User: The target is an RNA polymerase sigma factor 70 region 4 type 2 domain-containing protein from Sphingobium. How does this 93-residue minibinder sit on it?

Target: MTRVTLSPSDRERLRAALAQLPPLSRIVYLLHARDGRGFAEIAFLIGEDIHAVEIHLARALEQLLSALDGGADP

Starting design: MKISPKEIGKEGAKEALKILKKYMKKRGIKSLAEAFKVQASAEAKPPEERTELERIFDSILSLMLQWLPIQLELTEEEYEKIKKEILNPPENQ

A model of the two together, with the target as the first chain:
Amino acid sequence: MTRVTLSPSDRERLRAALAQLPPLSRIVYLLHARDGRGFAEIAFLIGEDIHAVEIHLARALEQLLSALDGGADP
Amino acid sequence: MKISPKEIGKEGAKEALKILKKYMKKRGIKSLAEAFKVQASAEAKPPEERTELERIFDSILSLMLQWLPIQLELTEEEYEKIKKEILNPPENQ
């Protein structure tokens, strides 16, 4: 079975991108993607409406995937 | 789609993103925020009431979202520290 993992360089870029996210975007992403919490629960936890959660997730995903697109790291 | 987040790689994630973008263009969805609105709508209803678009977006977005934190390798200690600092910051001045 082939285990698929990122290179150390790609992982370091992901961790840097996570750390550079605004704090609320960072925690919204982790609550949803890692903990599996739903949009309404996250909105309650951070004190914002569901549409803010949608925006936080979109920003987080864009930045994390952009770190992996490889255009900035030859 | 039955692929586990642990089994996709960087290329698999890029293909999932291309598929997502193809459906976004086909349905006139212009931003990831709008795509997440579709996922939020799917989460708000029973599985049998979800549209085809909702099921597709929920599946692709969930795969990509779950794949990334696995690759980050955040420990539980690191994650709990992040949660505490953001959701329950110290009162100390």
């Amino acid at each position: 079975m082939t285990r698929v993992t990122l290179s150390p360089s790609d992982r370091e870029r992901l961790r840097a991108a996570l750390a550079q996210l605004p704090p609320l975007s960072r925690i919204v992403y982790l609550l949803h993607a890692r903990d599996g919490r739903g949009f309404a629960e996250i909105a309650f936890l951070i004190g914002e409406d569901i549409h803010a959660v949608e925006i936080h997730l979109a920003r987080a995903l864009e930045q994390l995937l952009s770190a992996l697109d490889g255009g900035a790291d030859p | 789609m039955k692929i586990s987040p642990k089994e996709i790689g960087k290329e698999g994630a890029k293909e999932a993103l291309k598929i997502l973008k193809k459906y976004m263009k086909k349905r006139g969805i212009k931003s990831l925020a709008e795509a997440f609105k579709v996922q939020a709508s799917a989460e708000a209803k029973p599985p049998e009431e979800r549209t085809e678009l909702e099921r597709i977006f929920d599946s692709i977005l969930s795969l990509m979202l779950q794949w990334l934190p696995i690759q980050l390798e955040l420990t539980e200690e690191e994650y709990e520290k992040i949660k505490k600092e953001i959701l329950n910051p110290p009162e100390n001045q």

Model: Binder helix 2 lies against target F39 and the helix spanning E54 to E62. Helix 3 and the following loop cover a hydrophobic patch including target L14, L18 and Y29. Helix 4 meets target I27, L30 and D35, while helix 1 reaches target L6 and L65. All structures and binding outcomes here are predicted, not measured.

User: Does A13L/L74I do anything to binding?

Model: Not really, it's predicted to be neutral. In helix 1, L13 gains contact with target L65, but in the loop, I74 loses leucine's packing against target L18 and L30. These may cancel.

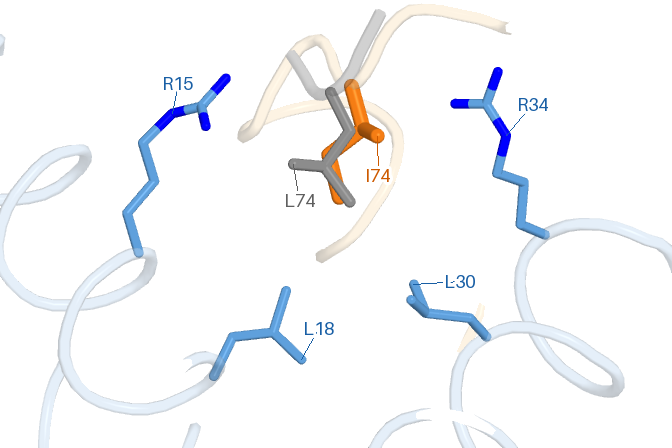
L74I near target L18, L30 and R34, with the old side chain gray, the new one orange and target residues blue. In every panel, a dashed line is a polar contact in that particular model; the text follows the consensus of the predictions, so the two can differ.

User: What is the impact of P69A?

Model: Predicted binding strength increases. In helix 3, proline touches target Y29, A33 and R34. Alanine keeps the A33 contact and adds a backbone hydrogen bond to Y29. Proline lacks an amide hydrogen and strains helices, so removing it probably explains the gain. This mutant becomes the best design so far.

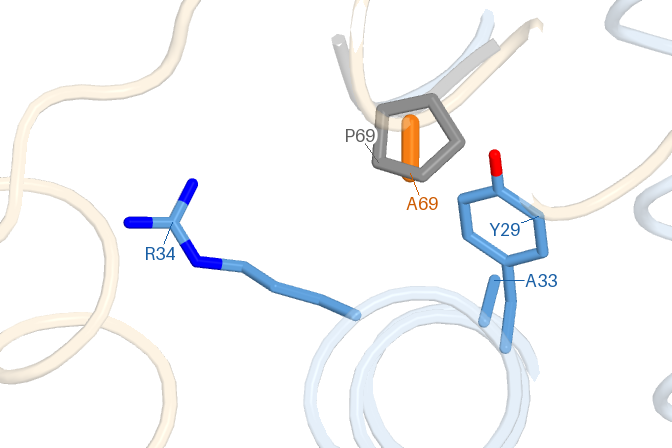
P69A with target Y29, A33 and R34.

User: Does binding rise after adding Y23H/M64L?

Model: Yes, it's predicted to rise, and both edits carry forward. Position 23, in helix 1, makes no lasting target contact with either residue, and L64, in helix 3, only grazes the target L61 that methionine rests against. The contacts don't explain the gain, and neither edit can be credited alone.

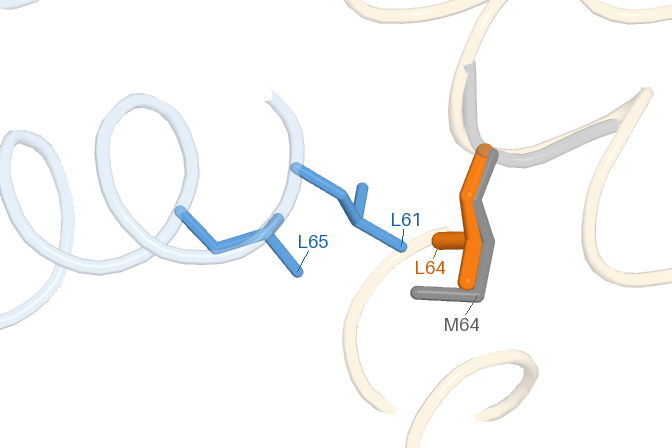
M64L with target L61 and L65.

User: Would L68F/E78Y compromise the hold on the target?

Model: Unlikely; the predicted hold matches the best design so far. In helix 3, F68 keeps contact with target L14, L64 and L65 and adds target L61 and L68. In helix 4, Y78 loses the salt bridge to target R15, which binder E73 picks up. Neither edit is kept.

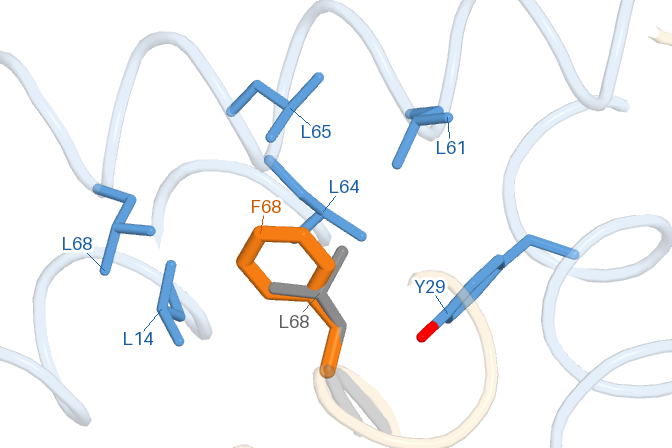
L68F among target L14, L61, L64, L65 and L68.

User: Should I prioritize E73Y/I82L?

Model: No, predicted binding falls. In the loop, Y73 still touches target R11 but cannot form glutamate's salt bridge. In helix 4, L82 shifts from target L30 to R26, and binder L74 also loses target L18. Either edit could be responsible.

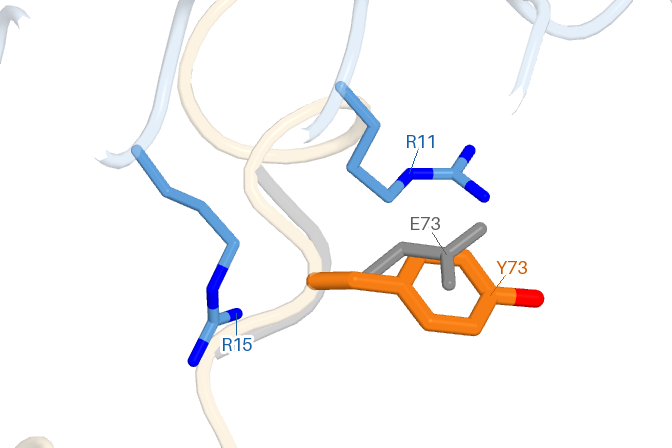
E73Y with target R11 and R15.

User: Does A40L change binding at all?

Model: Not really, in the prediction. This helix 2 alanine already touches target F39 and E54. Leucine also reaches target I50, so there seems to be room, but filling it earns nothing.

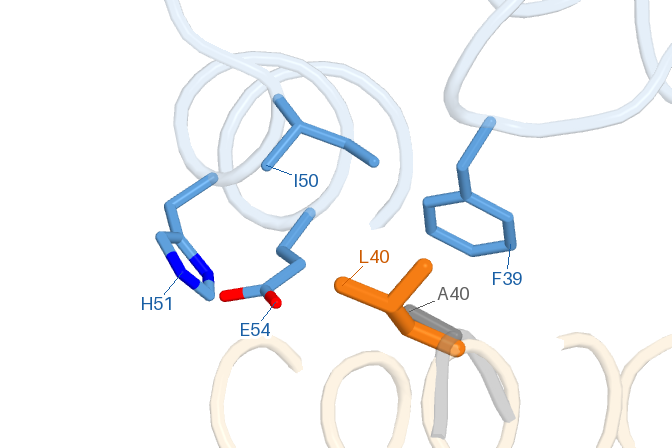
A40L with target F39, I50 and E54.

User: How does F36L affect binding strength?

Model: Predicted strength is unaffected. In helix 2, leucine retains target L57 and A58 but loses the ring's contacts with E54 and L61. A smaller hydrophobic side chain apparently suffices.

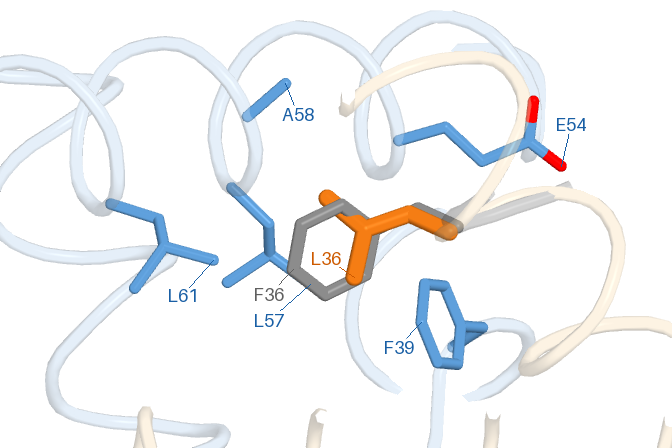
F36L with target E54, L57, A58 and L61.

User: Does binding rise after K10Y?

Model: No, the prediction stays flat. In helix 1, tyrosine keeps target L6 and trades the salt bridge with target D10 for packing against target L68, perhaps an even exchange.

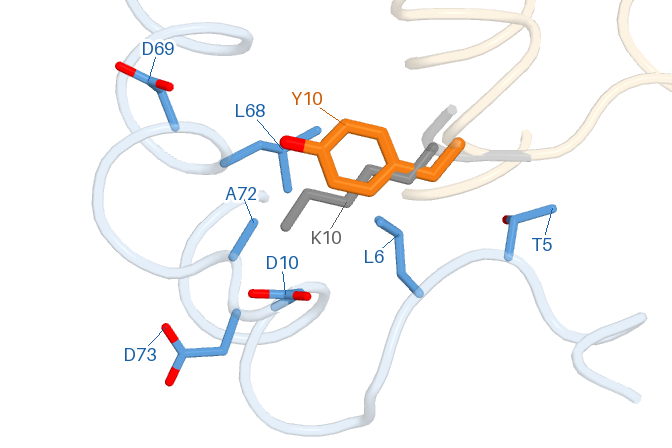
K10Y with target L6, D10 and L68.

User: Would L32F/A69L weaken the hold?

Model: Unlikely; the modelled hold stays about the same. In helix 2, F32 covers target A58, L61 and E62, just as leucine does. L69 adds target R34 and keeps the backbone hydrogen bond to Y29, which may matter more than side-chain size.

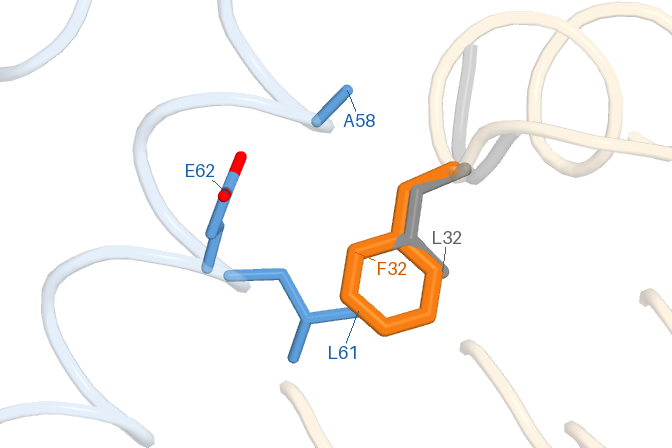
L32F with target A58, L61 and E62.

User: Is Y79F/I82L worth prioritizing?

Model: No, binding is predicted to fall. In helix 4, F79 still lies against target L30, R34 and D35, but without a hydroxyl it loses the hydrogen bond to D35. L82 again leaves target L30 for R26. Appearing in both weakened mutants makes I82L suspect, though neither isolates it.

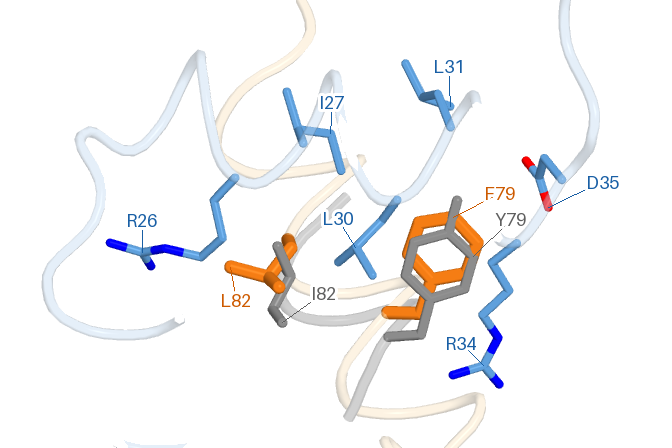
Y79F/I82L with target R26, L30, R34 and D35.

User: Does A33E do anything to binding?

Model: Not really, it's computed as neutral. This helix 2 alanine only brushes target E54 and A58. Glutamate settles against target I55 and A58 but finds no charged partner, which may be why it adds little.

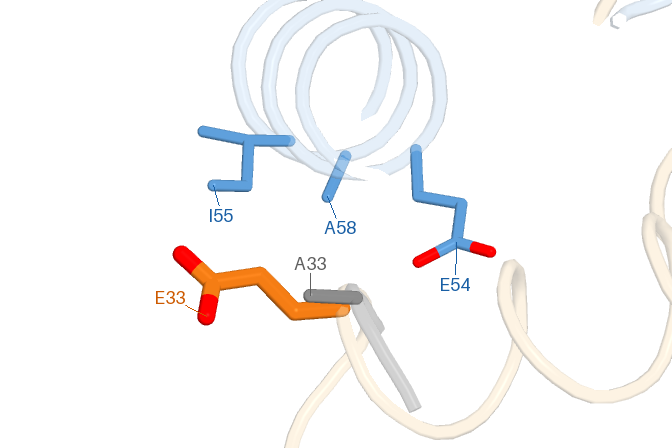
A33E with target E54, I55 and A58.

User: What is the impact of Y79L?

Model: Predicted binding strength decreases. Leucine keeps target L30 and R34 but loses both the packing and the hydrogen bond with D35. This single edit shows that the tyrosine matters in the model, plausibly because its ring covers the hydrophobic surface while placing a hydroxyl beside the aspartate.

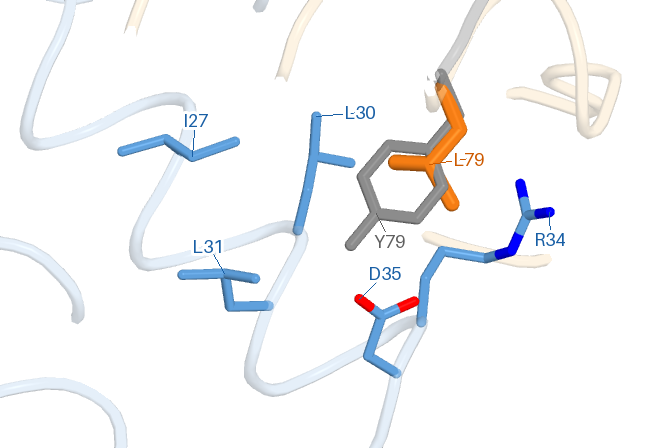
Y79L with target L30, R34 and D35.

User: Does K37H/L68F raise binding?

Model: No, predicted binding stays flat. In helix 2, H37 adds a hydrogen bond to target E54, which lysine only leans on. F68 again reaches target L61 and L68, and again binder L74 loses target L18, possibly offsetting those gains.

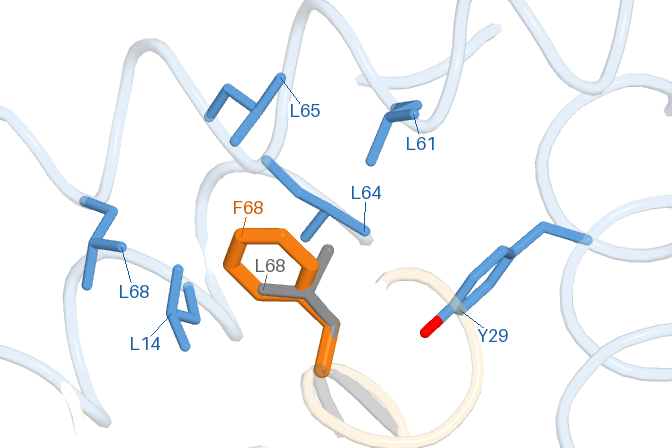
L68F with target L14, L61, L64, L65 and L68.

User: Would L68M compromise the hold?

Model: Unlikely; the hold is expected to stay the same. Flexible methionine keeps leucine's partners and adds target Y29 and L61. Leucine apparently fills this hydrophobic site well enough.

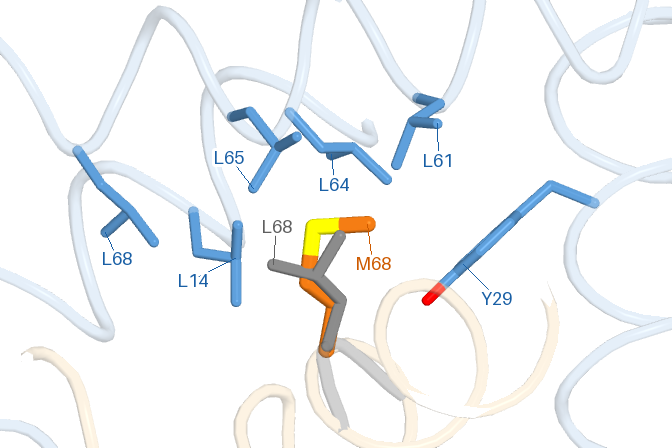
L68M with target L14, Y29, L61, L64 and L65.

User: Should I prioritize E73K?

Model: There's no particular reason; predicted binding is unchanged. Lysine replaces the salt bridge to target R11 with a nearby like charge, yet keeps the R11 packing and the backbone hydrogen bond to target R15. The salt bridge therefore looks dispensable, and its loss is a poor explanation for the E73Y/I82L result.

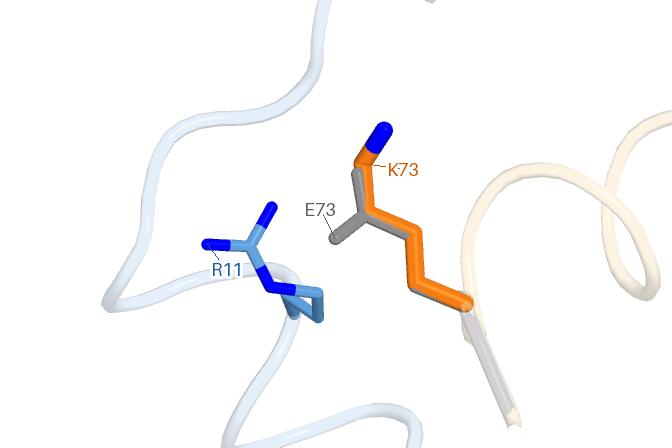
E73K with target R11.

User: Does I8K/Q39E affect binding?

Model: Not really, it's modelled as neutral. Near the binder's N terminus, K8 loses isoleucine's faint touch on target V4. In helix 2, E39 stays on target F39 and adds a hydrogen bond to target H32, with no net benefit.

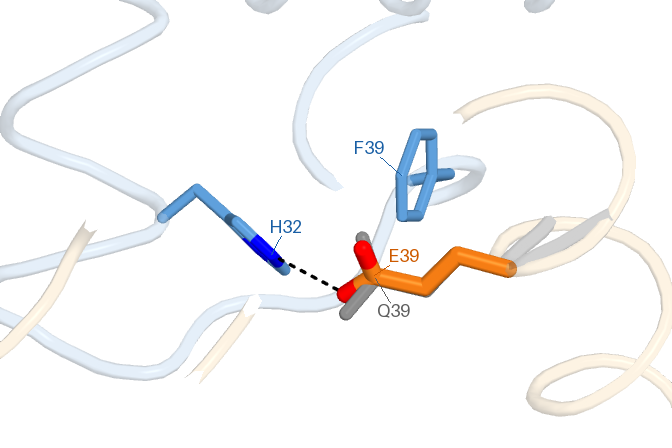
Q39E with target H32 and F39.

User: What does K10H do to binding strength?

Model: The predicted strength is unaffected. Like tyrosine, histidine touches target L6 and L68 and gives up the D10 salt bridge, so that charge pair also seems replaceable.

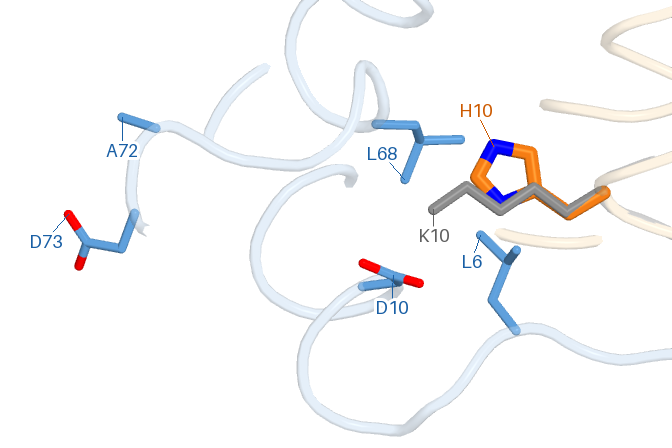
K10H with target L6, D10 and L68.

User: Does binding rise after A69K?

Model: No, it's predicted to stay flat. Lysine adds contact with target R34 and retains A33 and the backbone hydrogen bond to Y29. Alanine, leucine and lysine all share that bond and fare alike, supporting the idea that the benefit comes from removing proline.

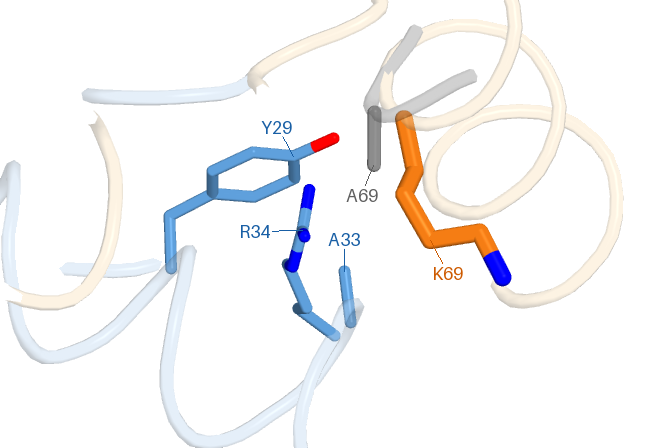
A69K with target Y29, A33 and R34.

User: Which design is best overall?

Model: The one carrying Y23H/M64L/P69A. It is predicted to bind far better than the start, with a confidently modelled interface.

Final design: MKISPKEIGKEGAKEALKILKKHMKKRGIKSLAEAFKVQASAEAKPPEERTELERIFDSILSLLLQWLAIQLELTEEEYEKIKKEILNPPENQ

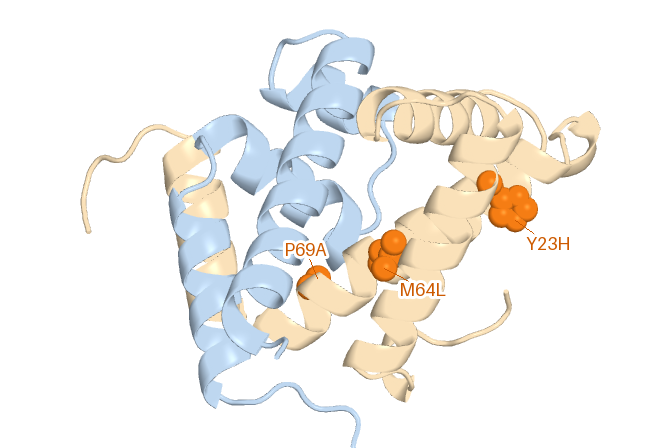
The final complex, with the target pale blue, the binder pale orange and side chains that differ from the start as orange spheres.

User: What does this target want from a binder?

Model: The predictions favor broad hydrophobic coverage with a few well-placed hydrogen bonds. Binder L32 and F36 cover the surface around target A58 and L61; W67, L68, L72 and L74 span target L6, L14, L18 and L30; and I82, I86 and L87 cover target L30 and I27. Positions 32, 36 and 68 tolerate other hydrophobic residues, without a gain from extra bulk.

Position 69 favors a residue whose backbone can hydrogen-bond to target Y29, and alanine is enough. Position 79 favors tyrosine, reaching target D35. H23 and L64 help as a pair, for unclear reasons, while the charges at 10, 73 and 78 appear negotiable. The predictions argue against proline at 69, against leucine at 79 and, less certainly, against phenylalanine at 79 or leucine at 82.